Substitutions in an antibody against a plasmid stabilization protein

The binder covers a mostly helical surface of the target, together with a short connecting loop and part of a strand. The patch mixes charged side chains with glutamines, prolines and aliphatic residues. The target is a plasmid stabilization system protein from Methanomicrobiales, and the binder is an antibody Fv.

Target sequence: MKPFDIVIIPPAERDLARLDPPSAQRIQKALADLAHEENPYRFLKRLEGNHTPPFFSLRVGKYRAILKIHNERLIIIVIEVGPRRTVYRTF

Starting binder: VH: QVQLVQSGAEVKKPGASVKLSCKASGYTSTFSYNHWVRQAPGQSLEWLGWITIYTGRIQYSQKFQDRVTITRDTSARTSYMELSSLRSGDTAVYFCARLGFIPLSGSADYWGKGTLVTVSS VL: DIQMTQSPDSLAVSLGERATINCKSSQSLHDDDSNVDLLAWYQQKPGQPPKVLIYWGSRRASGVPDRFSASGSGTDFTLTISSLQAADVAVYYCHQSRTNSSTFGQGTKVEIK

Folding the sequences together gives this model.
């Protein structure tokens, strides 16, 4: 079984660097688990918008990771705290 | 490839201070805490503290908090560690390290080669 | 700060035999939300900086041979080298990142018998 590659782009890197070490590890563990899933979409909520490919969110406790899936990669765009947004502008 | 380049060896007298630097070369985009860790000859690793280069958050070891100051220069991708009121027991190799909490897809921790600080009369 | 205690302080093992290193923490390193222990194992060869072998209690880092494995949970952890090779002569440290402060164990020196 080949896991997805994980790509963390600069905005998401900065978001993780703002967290305390245990919180950052919790989020990274959730991403690693997702990358090893046979069907990662089971754990994702599709976000509204006209993005190609579409954006998804993964909930991790009080945080959520906004990501897209492209060419067997999980591309992590931002890490957020609190209420989710359902529409994101193109990055 | 990412390298952590540390400043050169230092010889200091008791009571002086030393300021060491650690610059990321070739570093493009990984997140990590920039840690400072020392190792006296034949002894265990001792953690001194960490700083986040981008946001400037700091945590110090309780043992060293009165004598250690960690700073950063974000544009230079450089961390600095200053140890004051040196004594002979501070003779050690001082490492900087970019420790990721998760080596995603095999990303590794990055350690500098270390800087020897010798404290003698 | 969480105290990390390793045993033994040193260990002599014949080539091809099993080496076992124990680490005990003064507080649980378990994170309920991620269901892992926030413990890592480092290898330090003579004259070199440390290198991570295991993270999250039992996950091998990329490029680390299968002969390295780790087990345990909560406060008690074990690193095992199933068949010691000459390249495995090093000092091994456990390391916790469960809190904002980091701490290392005192280290275990592994030598060839």
């Amino acid at each position: 079984m080949k896991p997805f590659d994980i790509v963390i782009i600069p905005p998401a890197e900065r978001d993780l660097a703002r967290l305390d070490p245990p919180s950052a590890q919790r989020i990274q563990k959730a991403l690693a688990d997702l990358a090893h899933e046979e069907n990662p979409y089971r754990f994702l909520k599709r976000l509204e918008g006209n993005h190609t490919p579409p954006f998804f969110s993964l909930r991790v406790g009080k945080y959520r990771a906004i990501l897209k899936i492209h060419n067997e990669r999980l591309i992590i765009i931002v890490i957020e705290v609190g209420p989710r947004r359902t529409v994101y502008r193109t990055f | 490839q990412v390298q952590l380049v540390q400043s050169g060896a230092e010889v200091k007298k008791p009571g002086a201070s030393v300021k060491l630097s650690c610059k990321a070369s070739g570093y493009t985009s990984t997140f990590s805490y920039n840690h400072w860790v020392r190792q006296a000859p034949g002894q265990s690793l001792e953690w001194l503290g960490w700083i986040t280069i981008y946001t400037g958050r700091i945590q110090y070891s309780q043992k060293f908090q009165d004598r250690v100051t960690i700073t950063r220069d974000t544009s230079a991708r450089t961390s600095y560690m200053e140890l004051s009121s040196l004594r002979s027991g501070d003779t050690a190799v001082y490492f900087c390290a970019r420790l990721g909490f998760i080596p995603l897809s095999g990303s590794a921790d990055y350690w500098g080669k270390g800087t020897l600080v010798t404290v003698s009369s | 700060d969480i105290q990390m205690t390793q045993s033994p302080d040193s260990l002599a093992v014949s080539l091809g035999e099993r080496a076992t290193i124990n680490c005990k923490s003064s507080q649980s390193l378990h994170d309920d939300d991620s269901n892992v222990d926030l413990l890592a194992w480092y290898q330090q060869k003579p004259g070199q900086p440390p290198k991570v072998l295991i993270y999250w209690g039992s996950r091998r880092a990329s490029g680390v041979p299968d002969r390295f494995s780790a087990s345990g949970s909560g406060t008690d952890f074990t690193l095992t080298i199933s068949s010691l090779q000459a390249a495995d002569v090093a000092v091994y440290y456990c390391h916790q990142s469960r809190t904002n402060s980091s701490t290392f164990g005192q280290g275990t020196k592994v030598e060839i018998k």

Every structure here, and every gain, loss or tie, is computed rather than measured. Binder residues carry H: for the heavy chain or L: for the light chain and are numbered sequentially along each. Target residues have no prefix. Each design is built on, and compared with, the best so far, called the parent.

Design 1. Q: I need a binder at least as good as the parent. Does H:Y33->M with H:F101->H clear that bar? A: No, it is predicted to fall short. In the parent, H:Y33 in CDR-H1 rests on P21 and hydrogen-bonds to the L19 backbone, while H:F101 in CDR-H3 lies against Q25. Methionine has no ring, and histidine is more polar than phenylalanine, so packing may suffer, but there is no reliable pose to check. The parent stays.

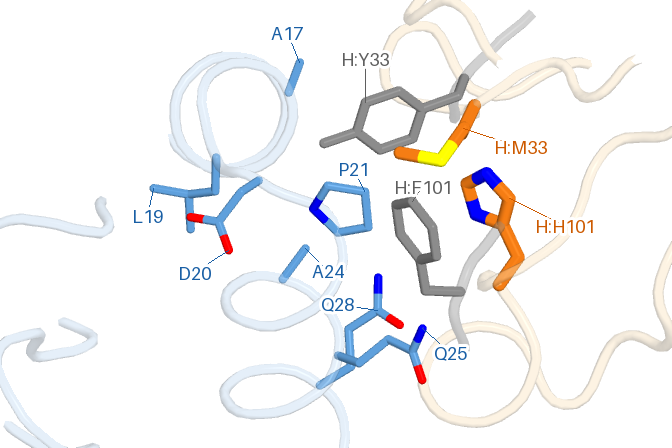
H:Y33->M and H:F101->H near L19, P21 and Q25, with old side chains gray, new ones orange and target residues blue. Dashes in these pictures mark polar contacts in a single prediction; the description keeps to bonds found in a majority of the models.

Design 2. Q: Should I worry that H:Y33->N with H:F101->W might harm binding? A: Yes, binding is predicted to worsen. Asparagine offers P21 less nonpolar surface than tyrosine, and tryptophan may be too bulky beside Q25. Both ideas are conjecture, since the complex cannot be modelled with confidence. Neither substitution is kept.

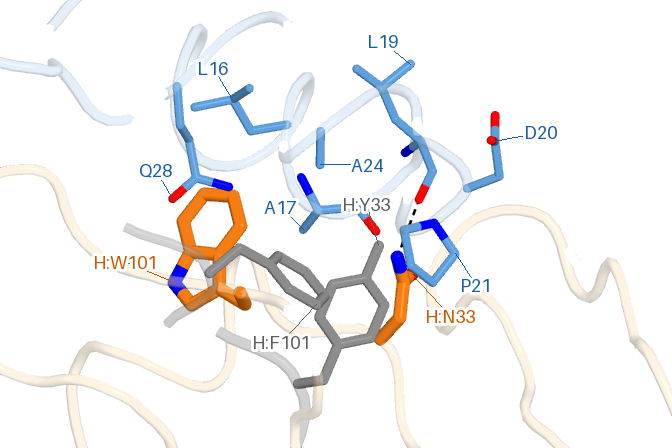
H:Y33->N and H:F101->W near L19, P21 and Q28.

Design 3. Q: Does H:F31->Y with L:V36->Q help or hurt? A: It hurts, by prediction. In the parent, H:F31 in CDR-H1 nestles against E13, L16 and Q28, and its backbone hydrogen-bonds to E13. L:V36 in CDR-L1 touches K29. Both substitutions add polar groups, which can be costly to bury, though the new contacts are too uncertain to describe. The parent stays.

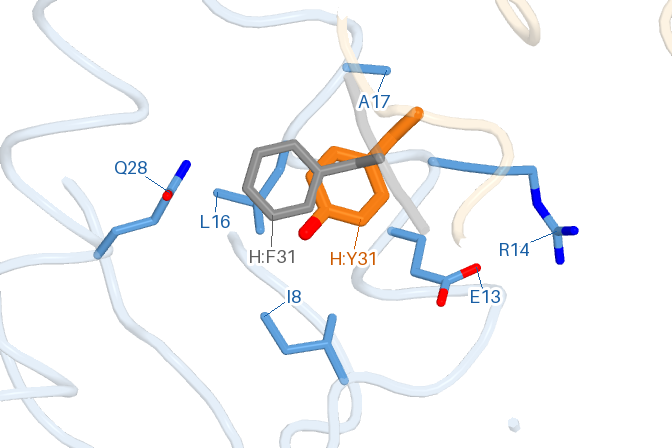
H:F31->Y beside E13, L16 and Q28.

Design 4. Q: Does H:F101->Y with L:S97->G make the binder less effective? A: Yes, it is computed to be less effective. Both parent residues meet Q25: H:F101 by packing, and L:S97 in CDR-L3 through side-chain and backbone hydrogen bonds. Glycine removes a hydroxyl and may loosen the loop, while tyrosine adds one that needs a partner. Without a dependable pose the cause remains open, and the pair is dropped.

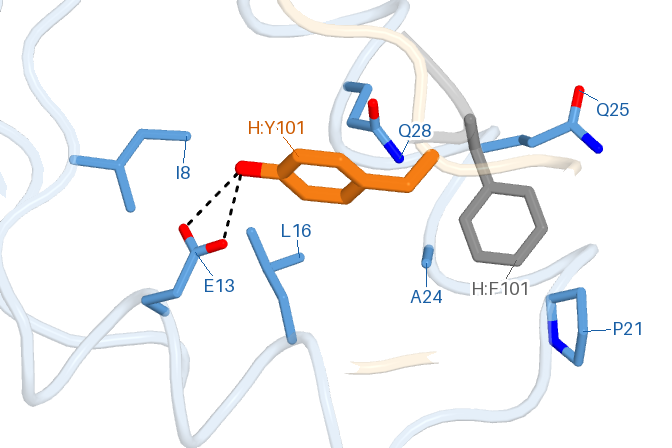
H:F101->Y near A24, Q25 and Q28.

Design 5. Q: What would you expect from H:T55->N with L:L38->F? A: Expect much stronger binding, probably. L:F38 in CDR-L1 lies against P22 and Q25 as leucine does, and its broad ring may cover them more fully. H:N55 in CDR-H2 only grazes A17 and R18, like the threonine it replaces. Elsewhere, H:S105 loses its hydrogen bond to the I6 backbone. These contacts do not explain so large a gain or show which substitution supplies it. This design becomes the parent.

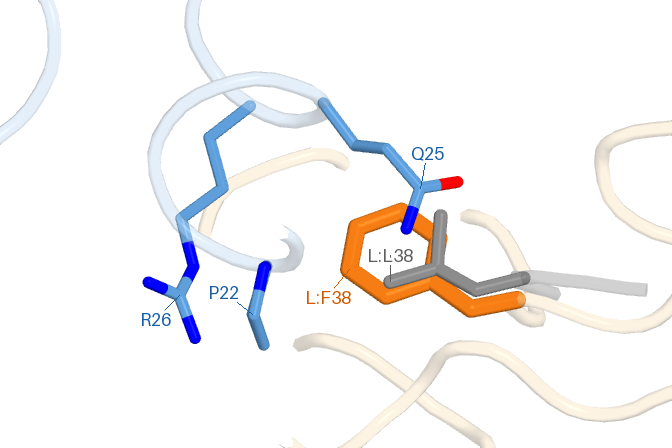
L:L38->F beside P22, Q25 and R26.

Design 6. Q: Tighter or looser after H:T52->V with L:V36->M? A: Tighter, in the prediction. The long, flexible methionine keeps valine's contact with K29 and also reaches Q25. H:V52 in CDR-H2, like threonine, hardly meets A17. H:R57 gains a hydrogen bond to the A17 backbone and L:F38 now touches R26, while L:D33 gives up its salt bridge and packing with R26, and L:S34 its packing on K29. A better overall fit may outweigh those losses. Both substitutions pass into the new parent.

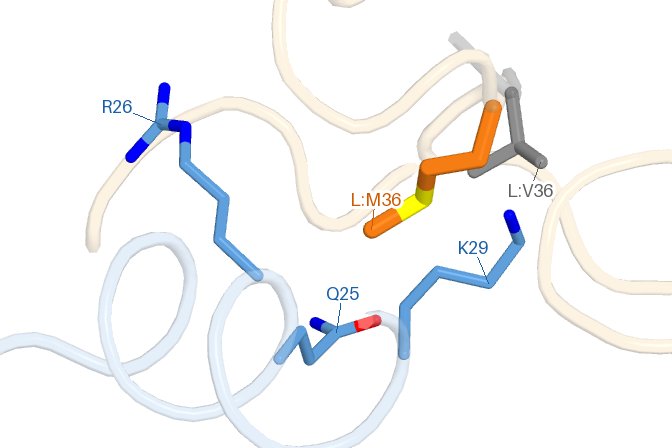
L:V36->M beside Q25, R26 and K29.

Design 7. Q: Is a design with H:S105->T and H:G106->Y at least as good as the parent? A: Yes, it is predicted to match it. Neither CDR-H3 position holds a steady contact in the parent. Threonine just brushes Q28 and tyrosine finds no lasting partner, so the added bulk seems to go unused. H:F101 slips off Q28 and H:L104 off I6 without evident cost. The parent stays.

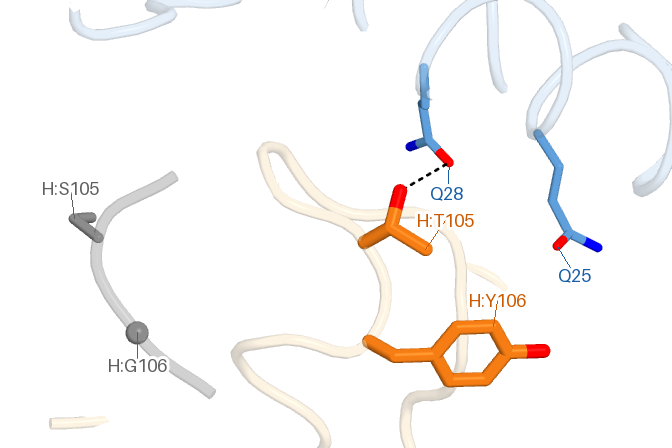
H:S105->T and H:G106->Y with Q25 and Q28, the parent overlaid on the new pose.

Design 8. Q: Should I worry that H:R57->W with L:N100->K might harm binding? A: Yes, binding is predicted to worsen greatly. H:R57 in CDR-H2 forms a salt bridge with D20, hydrogen-bonds to the backbones of A17 and L19, and leans on R18. Tryptophan only packs against R18 and L19. In CDR-L3, lysine touches D20 as asparagine does, without forming a salt bridge. Losing the arginine's polar network is a plausible cause, though it is not tested alone. Neither substitution is kept.

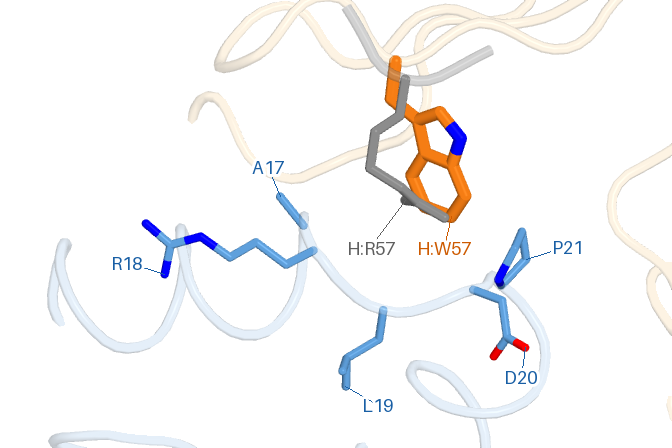
H:R57->W beside A17, R18, L19 and D20.

Design 9. Q: Does H:R57->P with H:F101->Y help or hurt? A: It is computed to hurt. Proline can neither donate hydrogen bonds nor pair with D20, and it makes no lasting contact. Tyrosine keeps Q28 and adds L16, and H:V52 settles against A17, while L:S34 leaves R26. The extra packing apparently fails to replace the arginine's interactions. The parent stays.

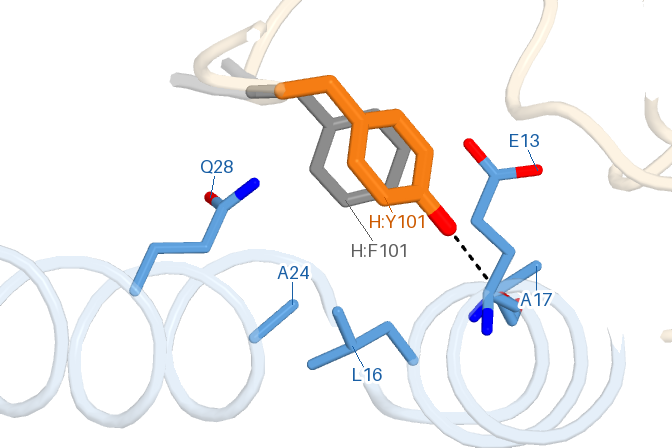
H:F101->Y near L16, A24 and Q28.

Design 10. Q: Does H:F31->L with L:F38->T make the binder less effective? A: Yes, far less effective, by prediction. H:L31 keeps E13 but loses A17. The small L:T38 scarcely reaches Q25, where phenylalanine spans P22, Q25 and R26. L:W56 also loses its hydrogen bond to Q25, though the L:S97 backbone gains one. Removing both rings probably leaves the helices poorly covered. The pair is dropped.

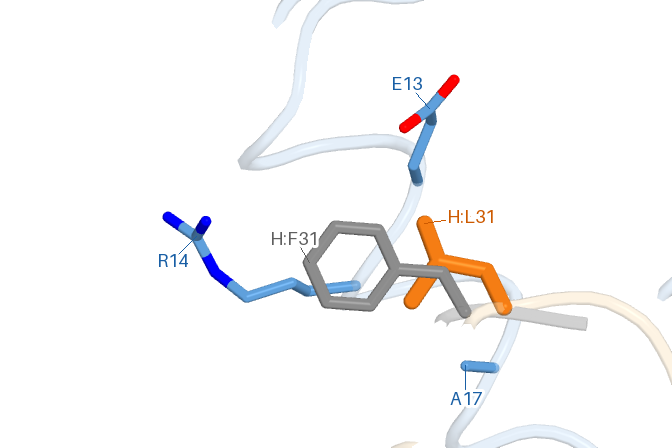
H:F31->L beside E13, R14 and A17.

Design 11. Q: What would you expect from H:G100->Y with L:M36->R? A: Expect much weaker binding, likely. Arginine still touches K29 but loses methionine's contact with Q25, and it sets a positive charge beside the lysine. H:Y100 in CDR-H3 only skims Q25 and Q28, as glycine does, though its bulk could strain the loop. Repulsion, strain or both may outweigh a restored salt bridge between L:D33 and R26. The parent stays.

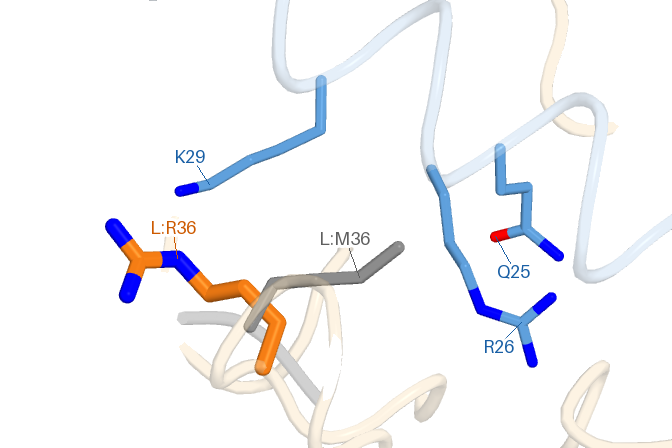
L:M36->R beside Q25, R26 and K29.

Design 12. Q: Tighter or looser after H:Y33->L with H:I102->T? A: Neither, really, as modelled. Leucine keeps the packing on P21 but cannot make tyrosine's hydrogen bond to the L19 backbone. In CDR-H3, the backbone hydrogen bond from H:I102 to Q28 gives way to a glancing touch. Those bonds appear dispensable here, and nonpolar cover for P21 may be enough. The parent is retained.

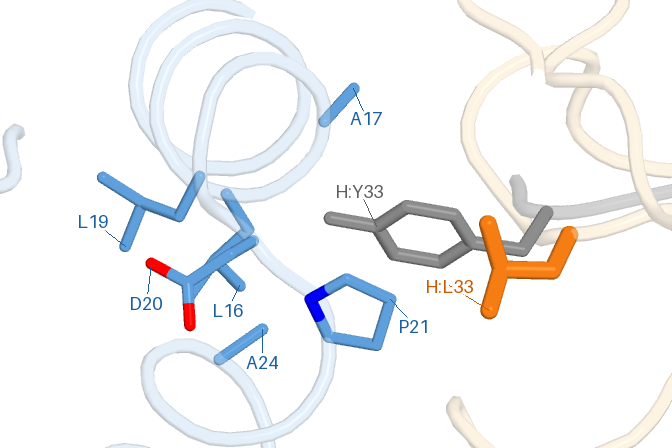
H:Y33->L beside L19, D20 and P21.

Design 13. Q: I need to at least equal the parent. Does H:V52->L with L:W56->L manage that? A: No, it is predicted to fall far short. L:W56 in CDR-L2 hydrogen-bonds to Q25 and spreads across Q28, K29 and A32. Leucine has neither that donor nor that breadth, while enlarging H:V52 could crowd its place near A17. No trustworthy pose emerges to support either explanation. Neither substitution is kept.

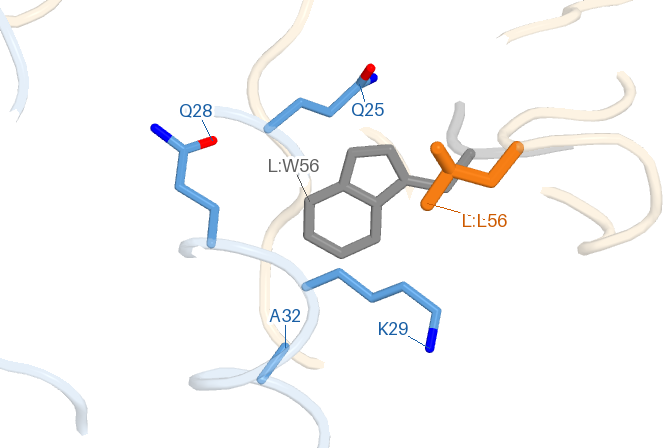
L:W56->L beside Q25, Q28, K29 and A32.

Design 14. Q: Should I worry that L:S34->L with L:R98->K might harm binding? A: No, predicted binding seems unaffected. Leucine in CDR-L1 keeps serine's contact with R26 and its backbone hydrogen bond to K29, and adds packing on K29 and A30. In CDR-L3, arginine's charge sits close to R26, whereas lysine merely brushes P22. These apparent benefits may be offset as L:D31 stops packing on R26 and H:F101 on Q28. The parent stays.

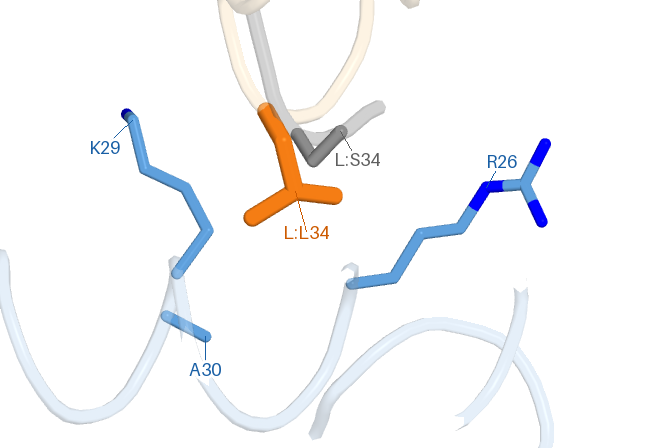
L:S34->L beside R26, K29 and A30.

Design 15. Q: Does H:L104->D with L:D31->Q help or hurt? A: It hurts, in the prediction. H:L104 in CDR-H3 lies on the strand residues I6 and I8, but aspartate leaves this greasy patch and only grazes K2. In CDR-L1, neutral glutamine gives up the salt bridge and packing of L:D31 with R26. Each substitution removes a chemical match, so either could contribute. The pair is dropped.

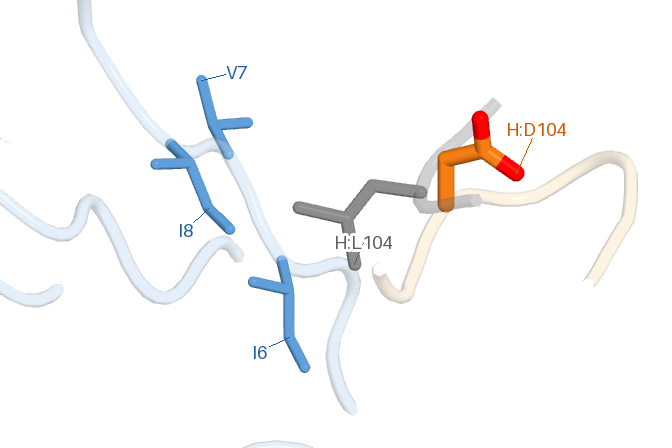
H:L104->D beside I6, V7 and I8.

Design 16. Q: Does H:F31->H with L:S34->A make the binder less effective? A: No, it is computed to be about equally effective. Histidine keeps a flat ring against E13 and trades A17 for R14. Alanine preserves the contact with R26 and the backbone hydrogen bond to K29, suggesting that serine's hydroxyl matters little. Packing by H:R57 on R18 and H:F101 on Q28 lapses, while L:N100 picks up P21. The parent stays.

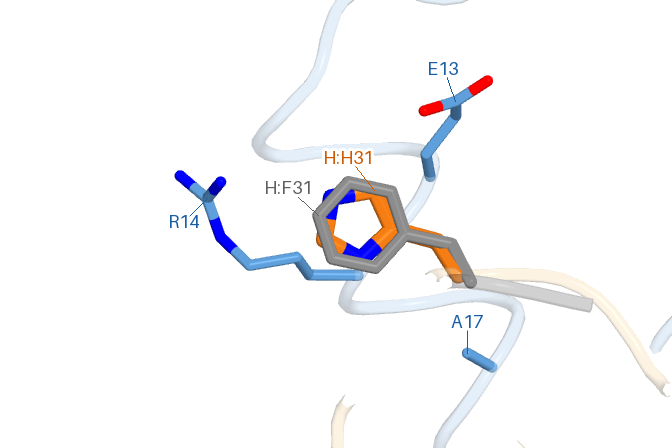
H:F31->H beside E13, R14 and A17.

Design 17. Q: What would you expect from H:Y27->F with L:S97->H? A: Expect weaker binding, likely. H:Y27 in CDR-H1 hydrogen-bonds to E13, and phenylalanine, lacking the hydroxyl, loses steady contact. Histidine rests against Q25 without serine's hydrogen bond. A new bond from the H:G100 backbone to Q28 apparently does not make up the difference. Neither substitution is kept.

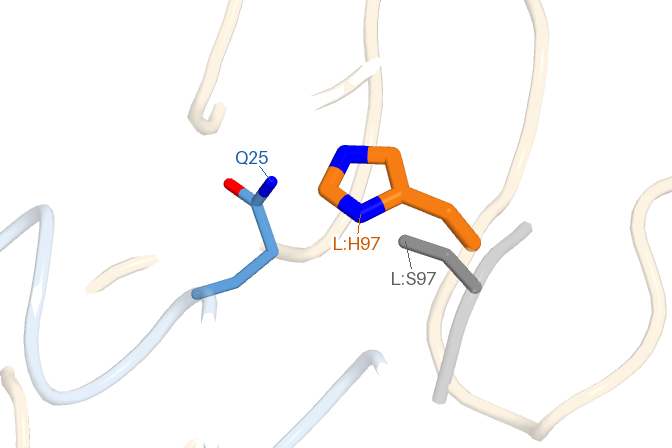
L:S97->H beside Q25.

The best overall is design 6, which carries H:T52->V, H:T55->N, L:V36->M and L:L38->F. It is predicted to bind far better than the starting binder, with moderate confidence in its modelled interface.

Final binder: VH: QVQLVQSGAEVKKPGASVKLSCKASGYTSTFSYNHWVRQAPGQSLEWLGWIVIYNGRIQYSQKFQDRVTITRDTSARTSYMELSSLRSGDTAVYFCARLGFIPLSGSADYWGKGTLVTVSS VL: DIQMTQSPDSLAVSLGERATINCKSSQSLHDDDSNMDFLAWYQQKPGQPPKVLIYWGSRRASGVPDRFSASGSGTDFTLTISSLQAADVAVYYCHQSRTNSSTFGQGTKVEIK

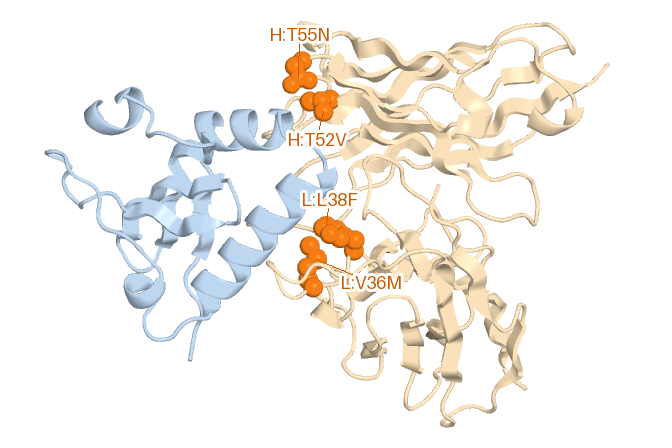
The whole final complex, with the target pale blue, the binder pale orange and side chains that differ from the start as orange spheres.

The predictions favor broad, uncharged side chains over the helix from P22 to A32: aromatic L:F38 and L:W56, with flexible L:M36. Around them they favor matched polar partners, namely H:R57 for D20 and the nearby backbone, L:D31 for R26, and the hydroxyls of H:Y27 and L:S97 for E13 and Q25. Nonpolar H:L104 suits I6 and I8. Because the substitutions come in pairs, each individual preference is an inference.

There appears to be room for histidine at H:31, leucine at H:33, and alanine or leucine at L:34. The predictions argue against shrinking the light-chain rings, putting a positive charge at L:36 beside K29, offering an acid to the isoleucine patch, or removing the partners of D20 and R26. Every design that replaces H:F101 also fares worse, although its contact with Q28 can lapse without evident cost.